Q: What are the two sequences?

A: The target is a bacterial NIPSNAP domain-containing protein: MSRSLITHWRGPLKFLLSLPIALSFLASLQATPQGPTDHPYAVAYYYKVKWGHYDEFLRLFKKNHWPLLKAEQEQGRILRVEAYQPTFHGEGRADWHFMTIIVYKNWNAVIDQSGREALLRRLFPDQERFQAEERRRFELLEAHWDIPLTPVPLDR

Q: And I have the starting design, a 79-residue minibinder: MPEFDTAEEAADYFIEFYRRLRREGRDRPSDDDEYEELYEVFSDVADRGLFDEFADAFNANATPDERRFLFDFIAYYYR

Computed backbone of the complex, before any changes:
């Protein structure tokens, strides 16, 4: 079961040197897969929200998580972000209330966390509020899980 | 906490960590102390600007299961 990074974040952050985002971003916008790790990498993220808390969860997601994803998309690390909720309350058959599909540029973009702390400080200058609200966002979940997705070609 | 001179040594640490778990019949860390150890190594790589070298070494040596291990670690701490 995946848990919030905020809930388990115990490491002190060293003073990070603010490294500029590399000017090579232009090439990354047109990345073509060239090997096992160079193809777009899709992940589905599912959120099962505690009863009565969906609106608060969604508000905090939009406030404190979407700007990070949007910045990663502008950097070319993320190619596409889509978010969904069930059209109808599918009690018992749909074990999630909110989900995203995020297509990363490649596998390295999934695992690369360099520069994340500097980006978060730029996007959310009030780090105490940000961390408290992220902790709250995950406290509203009954479950959260993520599944890497392998594309299935549909064109014959 | 392990200290590494190179990103390759840090990547090897992650891979060997998983292989030890597998020899013990496990596929994930069992407690917060084990997760924290991995986090300190990975955050040090990121803080020193060595991620590209880490990724090159990790990707060159890691099996699909070991890539899944790293993915799950990232999900635990960063997503």
């Amino acid at each position: 079961m995946s848990r919030s990074l905020i809930t388990h974040w115990r490491g002190p952050l060293k003073f990070l040197l603010s490294l500029p985002i590399a000017l090579s971003f232009l090439a990354s916008l047109q990345a073509t897969p060239q090997g096992p790790t160079d193809h777009p990498y899709a992940v589905a993220y599912y959120y099962k929200v505690k009863w009565g808390h969906y609106d608060e969860f969604l508000r905090l997601f939009k406030k404190n998580h979407w700007p990070l994803l949007k910045a990663e998309q502008e950097q070319g690390r993320i190619l596409r972000v889509e978010a969904y909720q069930p059209t109808f309350h599918g009690e018992g058959r749909a074990d999630w209330h909110f989900m995203t599909i995020i297509v990363y540029k490649n596998w390295n973009a999934v695992i690369d966390q360099s520069g994340r702390e500097a980006l978060l400080r730029r996007l959310f200058p009030d780090q105490e509020r940000f961390q408290a609200e992220e902790r709250r966002r995950f406290e509203l979940l009954e479950a959260h899980w993520d599944i890497p997705l392998t594309p299935v070609p549909l064109d014959r | 906490m392990p200290e590494f001179d190179t990103a390759e040594e840090a990547a090897d640490y992650f891979i060997e960590f998983y292989r030890r778990l597998r020899r013990e019949g496990r596929d994930r860390p069992s407690d917060d102390d084990e997760y924290e150890e991995l986090y300190e190594v990975f955050s040090d790589v990121a803080d020193r600007g060595l991620f590209d070298e880490f990724a090159d070494a990790f990707n060159a040596n890691a099996t699909p299961d070991e890539r899944r291990f790293l993915f799950d670690f990232i999900a635990y701490y960063y997503r």

Where does it sit on the target?

A: Its second, third and fourth helices meet a target helix bearing Trp107, Asn108, Val110 and Ile111, and the adjoining loop of Asp112, Gln113 and Ser114. The site also takes in target Arg116 and strand residues such as Val43, Tyr45 and Asp146. Nothing here is measured in a lab: the structures and the effect of each edit are computed predictions.

Q: Step 1 is F42Y. Is this variant going to bind the target worse than the start?

A: No, it is predicted to bind better. Binder Phe42, in helix 2, rests against target Gln113. Tyrosine keeps that contact and hydrogen-bonds to the backbone of target Ile111 and Gln113, so its hydroxyl probably helps anchor the ring. This becomes the current lead, the design that edits are built on and compared with.

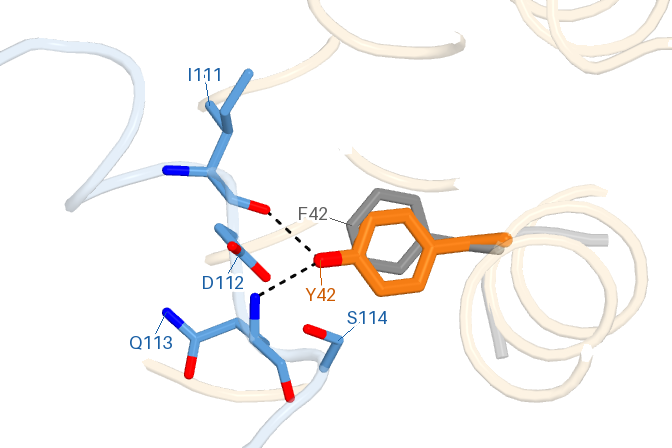
F42Y, with the old side chain in gray, the new one in orange, and target Ile111, Asp112, Gln113 and Ser114 in blue. Here and below, any dashes link polar atoms that lie close in one sampled model; a bond that most other predictions lack is treated as absent in the text.

Q: Does N59M favour or disfavour binding?

A: It disfavours predicted binding and is dropped. Binder Asn59, in helix 3, hydrogen-bonds to target Trp107 and Asn108. Methionine lies against target Pro36, Thr37 and Trp107 instead, and that packing apparently cannot make up for the amide's bonds.

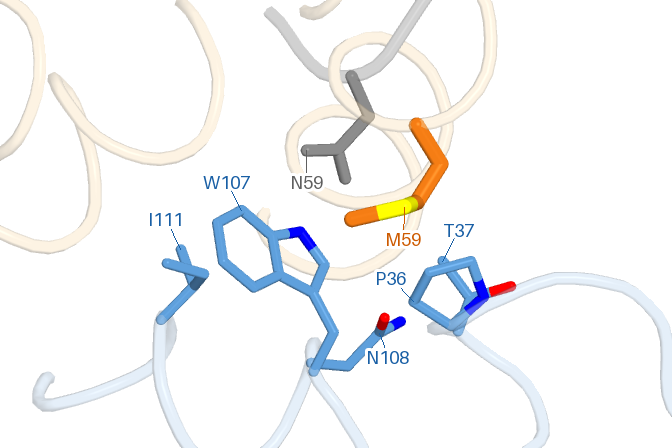
N59M beside target Pro36, Thr37, Trp107 and Asn108.

Q: Quick check on F71E: gain, loss, or wash?

A: A predicted wash, so Phe71 stays. From binder helix 4, its ring touches target Val43, Trp107, Val110, Asp146 and Pro148. Glutamate gives up most of that and sits near the like charge of Asp146, but hydrogen-bonds to target Tyr41 and Trp107, which may compensate.

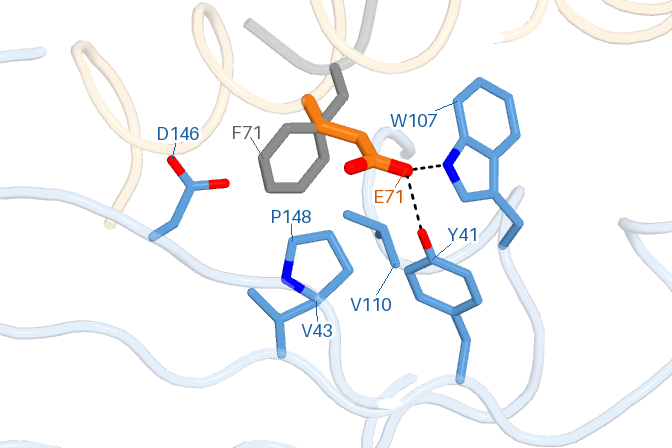
F71E among target Tyr41, Val43, Trp107 and Asp146.

Q: Does R67Y show enhanced affinity over the current lead?

A: No, predicted affinity is greatly diminished. Binder Arg67, in helix 4, lies against target Trp107, whereas the tyrosine variant cannot be placed reliably. A positive side chain often pairs well with a tryptophan ring, which may be what tyrosine lacks. Arg67 stays.

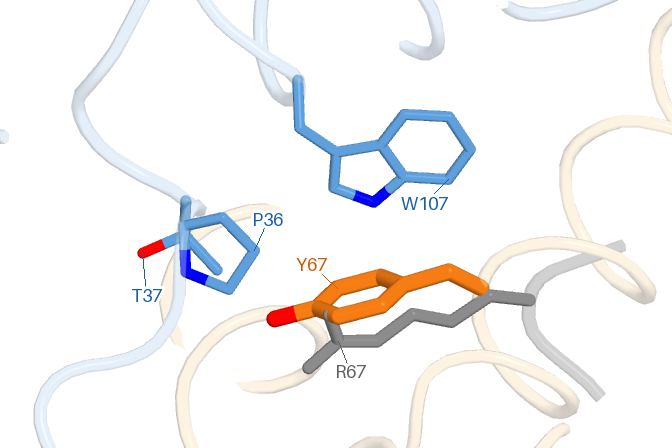
R67Y near target Pro36, Thr37 and Trp107.

Q: Does A55L weaken or strengthen binding?

A: It weakens modelled binding and is set aside. Binder Ala55, in helix 3, only grazes target Asn108 and Ile111. Leucine presses on both, but the binder shifts and its Tyr42 loses its packing against target Gln113. The extra bulk may act as a wedge.

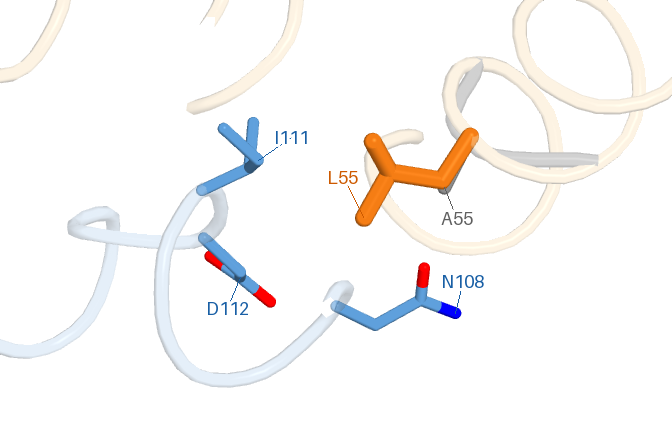
A55L by target Asn108 and Ile111, with the old binder laid onto the new pose.

Q: Suppose I74H were introduced. What would happen to binding?

A: It would be expected to weaken sharply, so Ile74 stays. This binder residue in helix 4 nestles against target Ile111 and Gln113. With histidine, no dependable bound arrangement emerges, suggesting that a flat, polar ring is a poor substitute for a compact hydrocarbon.

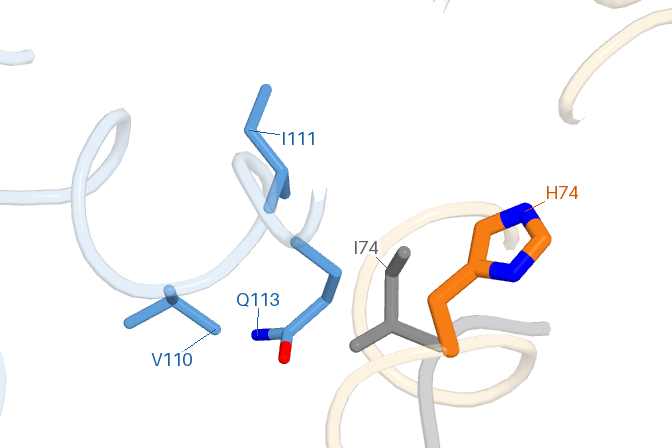
I74H laid onto the earlier pose, near target Val110, Ile111 and Gln113.

Q: Is a variant with both A75S and R79K going to bind worse?

A: No, it is predicted to bind better, and both edits join the current lead. In binder helix 4, Ala75 hardly reaches target Asp146, while serine hydrogen-bonds to it. At the binder's tail, Arg79 touches and hydrogen-bonds to target His144. Lysine holds His144 through a backbone hydrogen bond, lies against target Tyr45 and hydrogen-bonds to target Tyr104. Either edit, or both, could account for the gain.

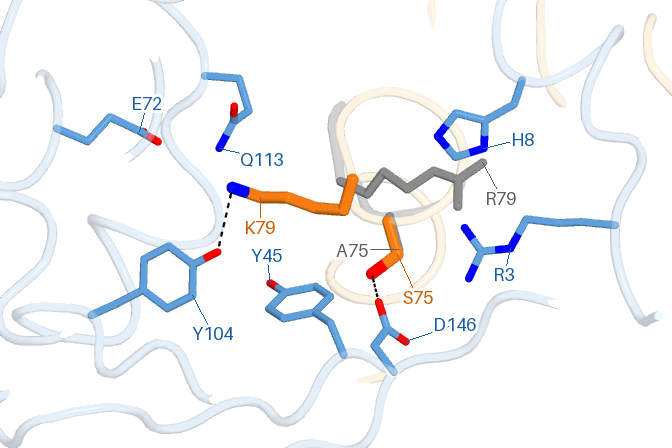
A75S and R79K near target Tyr45, Tyr104 and Asp146, with the old binder laid onto the new pose.

Q: Does A46I favour or disfavour binding?

A: It favours predicted binding and is carried forward. Binder position 46, in helix 2, meets target Ser114 both before and after. Isoleucine may fill the space more fully, though the pose also shifts and the contacts alone don't explain the gain.

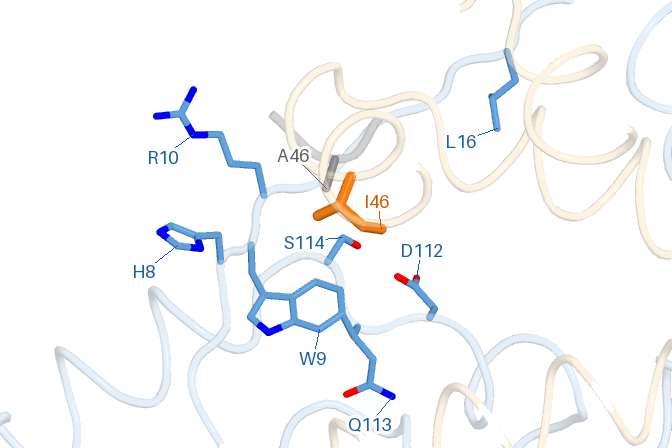
A46I beside target Asp112, Gln113 and Ser114.

Q: F71Y together with Y78F: gain, loss, or wash?

A: A computed wash, and neither is kept. Binder Tyr71 gains a hydrogen bond to target Asp146 but loses touch with target Val43. Further along helix 4, Phe78 lies against target Gln113 and Arg116 as Tyr78 does, without the backbone hydrogen bond to Arg116. Both edits may be harmless, or their effects may cancel.

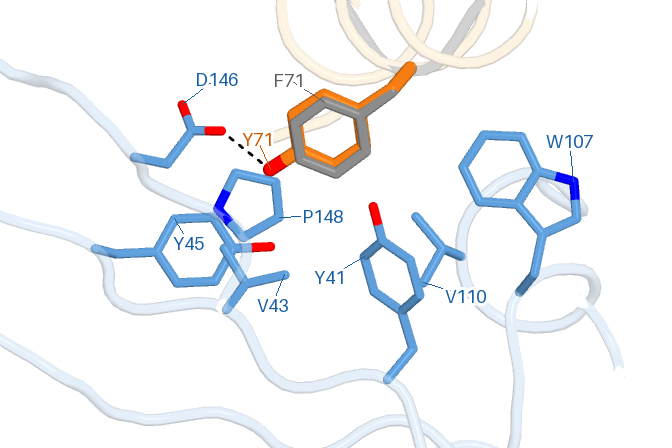
F71Y near target Val43, Trp107 and Asp146, with the old binder laid onto the new pose.

Q: Does Y78S show enhanced affinity over the current lead?

A: No, predicted affinity is diminished, so Tyr78 stays. Serine scarcely reaches target Gln113 and Arg116, and losing the ring's broad contact with them is the likely cost. Binder Lys79 also moves from target Tyr45 to Phe138.

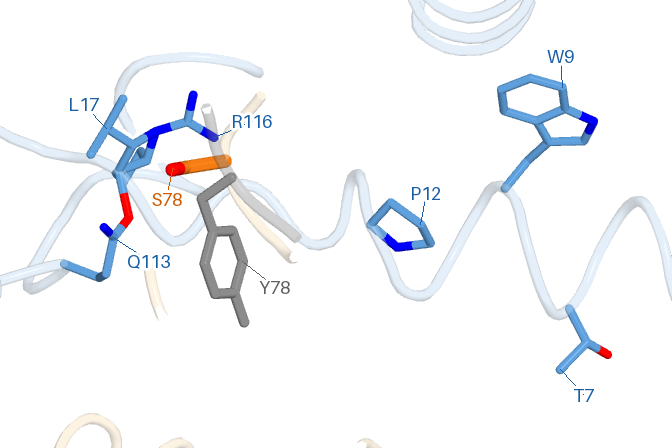
Y78S beside target Gln113 and Arg116.

Q: Does pairing Y42S with R67Q weaken or strengthen binding?

A: It greatly weakens predicted binding, leaving no trustworthy pose, and both are dropped. Serine is probably too short for binder Tyr42's bonds to the target backbone, and glutamine removes the positive charge beside target Trp107. This step cannot divide the blame between them.

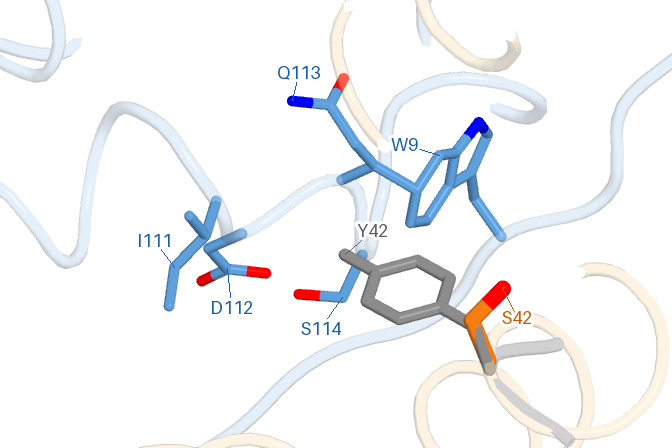
Y42S laid onto the earlier pose, near target Ile111 and Gln113.

Q: Suppose I74W were introduced. What would happen?

A: Binding would be expected to weaken greatly. Tryptophan still meets target Ile111 and Gln113, but the binder shifts and its Ile46 leaves target Ser114. Taken with histidine, this suggests that the position needs isoleucine's shape as well as its hydrophobicity. Ile74 stays.

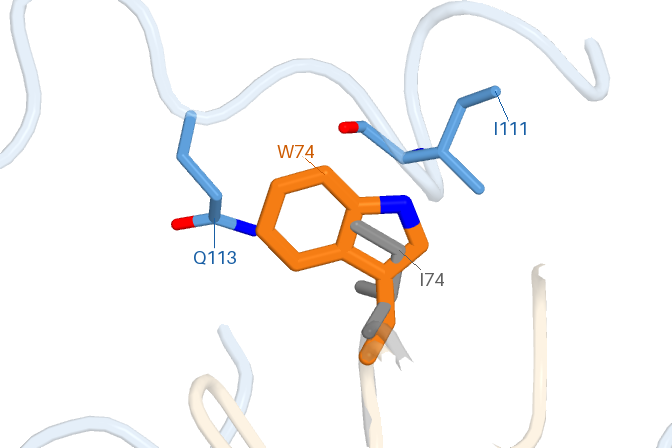
I74W by target Ile111 and Gln113, with the old binder laid onto the new pose.

Q: Is the variant with D72S and K79Y going to bind worse?

A: Yes, worse in the prediction, and neither is kept. Binder position 72, in helix 4, has no consistent target contact either way. Tyr79 still touches target Tyr45, but trades lysine's bonds to target Tyr104 and His144 for one to target Arg77. That trade is a plausible cause, although D72S could matter indirectly.

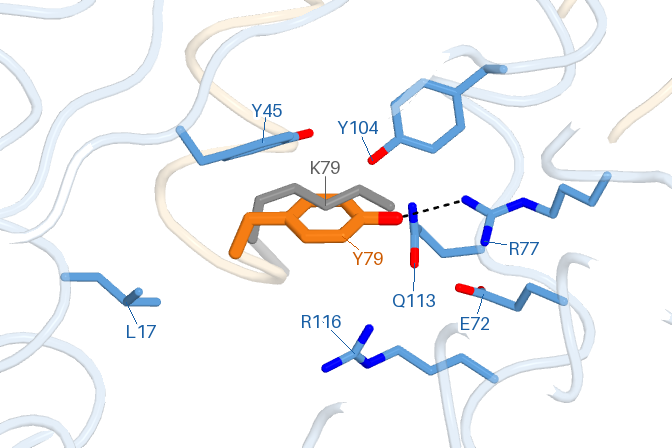
K79Y near target Tyr45, Arg77 and Tyr104, with the old binder laid onto the new pose.

Q: Does L70R favour or disfavour binding?

A: It strongly disfavours modelled binding, so Leu70 stays. This binder residue in helix 4 makes a hydrophobic contact with target Ile111. The arginine variant finds no convincing placement, probably because burying a charge against that nonpolar side chain is costly.

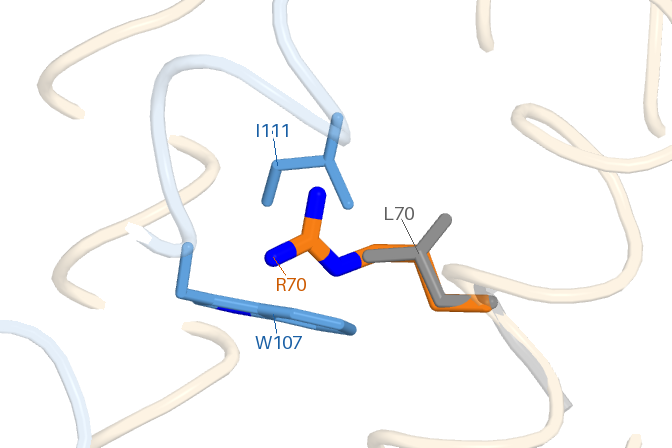
L70R laid onto the earlier pose, near target Trp107 and Ile111.

Q: Quick check on F51I: gain, loss, or wash?

A: A large predicted loss, and it is dropped. Binder Phe51, in helix 3, spans target Ile111 and Asp112, while isoleucine reaches only Asp112. In the shifted pose, binder Asn59 also loses its hydrogen bonds to target Trp107 and Asn108. The ring may help seat the whole helix.

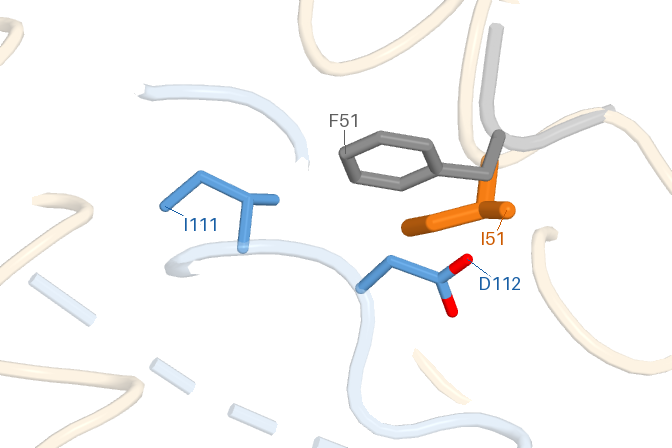
F51I by target Ile111 and Asp112, with the old binder laid onto the new pose.

Q: Does Y78E show enhanced affinity over the current lead?

A: No, computed affinity is greatly diminished. Glutamate keeps tyrosine's packing partners, touches target Ser18, hydrogen-bonds to target Gln113 and forms a salt bridge with target Arg116. Those contacts don't explain the loss. Perhaps they fail to repay losing the ring and stripping water from a charge. Tyr78 stays.

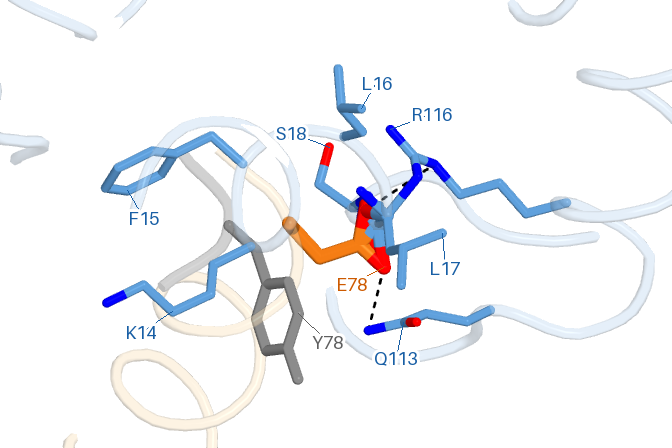
Y78E among target Ser18, Gln113 and Arg116.

Q: Does N59S weaken or strengthen binding?

A: It sharply weakens predicted binding and is set aside. Serine only brushes target Thr37 and Trp107, without asparagine's hydrogen bonds, and binder Phe71 comes away from Trp107. Since methionine also falls short, the position seems to need both polarity and reach.

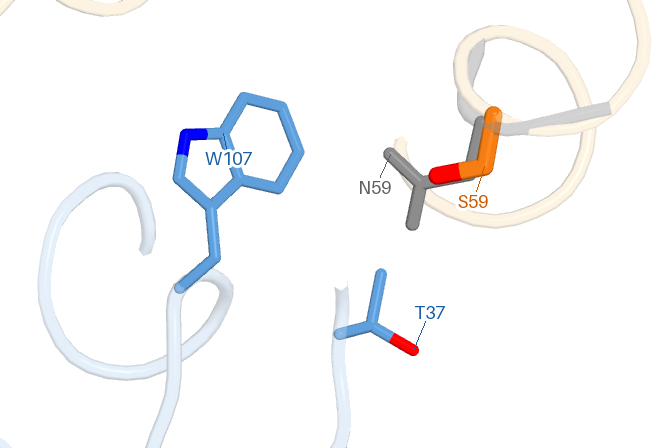
N59S by target Thr37 and Trp107, with the old binder laid onto the new pose.

Q: Suppose F51Y were introduced. What would happen?

A: Binding would be expected to weaken greatly, so Phe51 stays. Tyrosine keeps the contacts with target Ile111 and Asp112 and hydrogen-bonds to target Asn108. But binder Asn59 loses its bonds to target Trp107 and Asn108, along with its hold on target Thr37. The new hydroxyl may displace a more valuable arrangement.

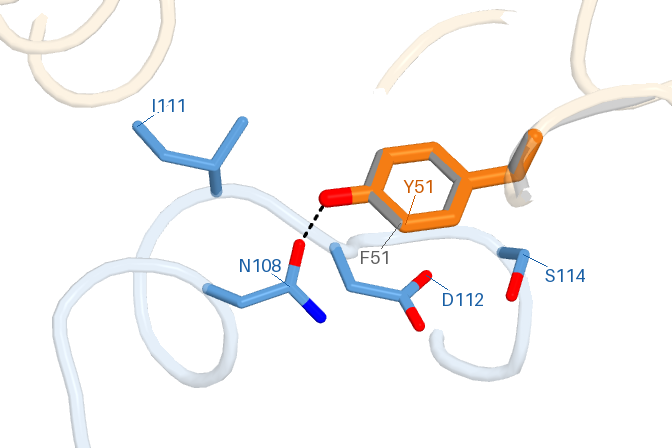
F51Y near target Asn108, Ile111 and Asp112, with the old binder laid onto the new pose.

Q: Is the I46T variant going to bind worse?

A: No, it is predicted to bind about equally, and Ile46 stays. Both side chains rest on target Ser114. Both also branch close to the backbone, so that shape may matter more here than hydrophobicity.

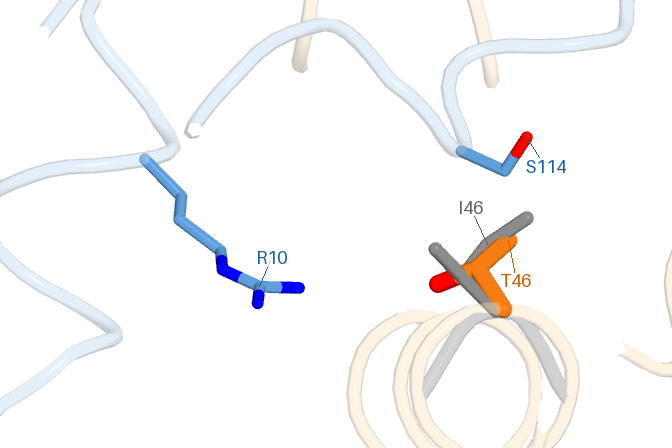
I46T beside target Arg10 and Ser114.

Q: Which design ranks highest overall?

A: The one carrying F42Y, A46I, A75S and R79K. It has a confidently modelled interface and is predicted to bind far better than the start: MPEFDTAEEAADYFIEFYRRLRREGRDRPSDDDEYEELYEVYSDVIDRGLFDEFADAFNANATPDERRFLFDFISYYYK

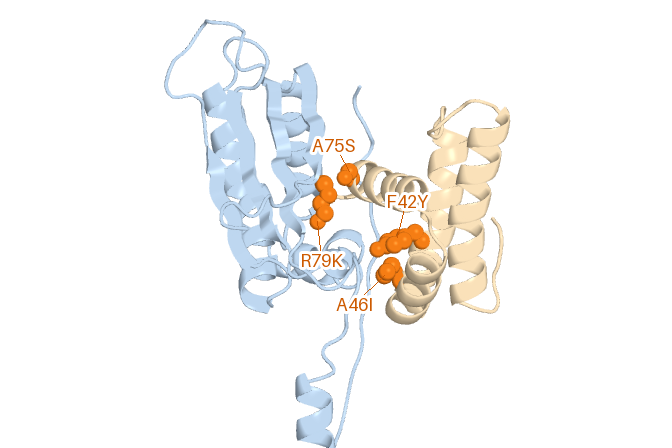
The final complex, with the target in pale blue, the binder in pale orange and side chains that differ from the start as orange spheres.

Q: So what does this target want from a binder?

A: The predictions favour a closely fitted hydrophobic cluster around target Ile111, made of binder Phe51, Leu70 and Ile74, with a small Ala55 alongside. They favour binder Asn59 bonding to target Trp107 and Asn108, binder Arg67 against that tryptophan, and binder Tyr42 reaching the target backbone.

Around that core, they prefer a branched side chain at binder position 46, an aromatic ring at 78, and Ser75 with Lys79, judged as a pair, facing the target's strands. Binder position 71 appears tolerant despite its broad contacts.

They argue against rings at binder position 74, a positive charge at 70, bulk at 55, and a small or acidic residue at 78. They also disfavour replacing or unseating Asn59, even when the edit brings a new hydrogen bond of its own.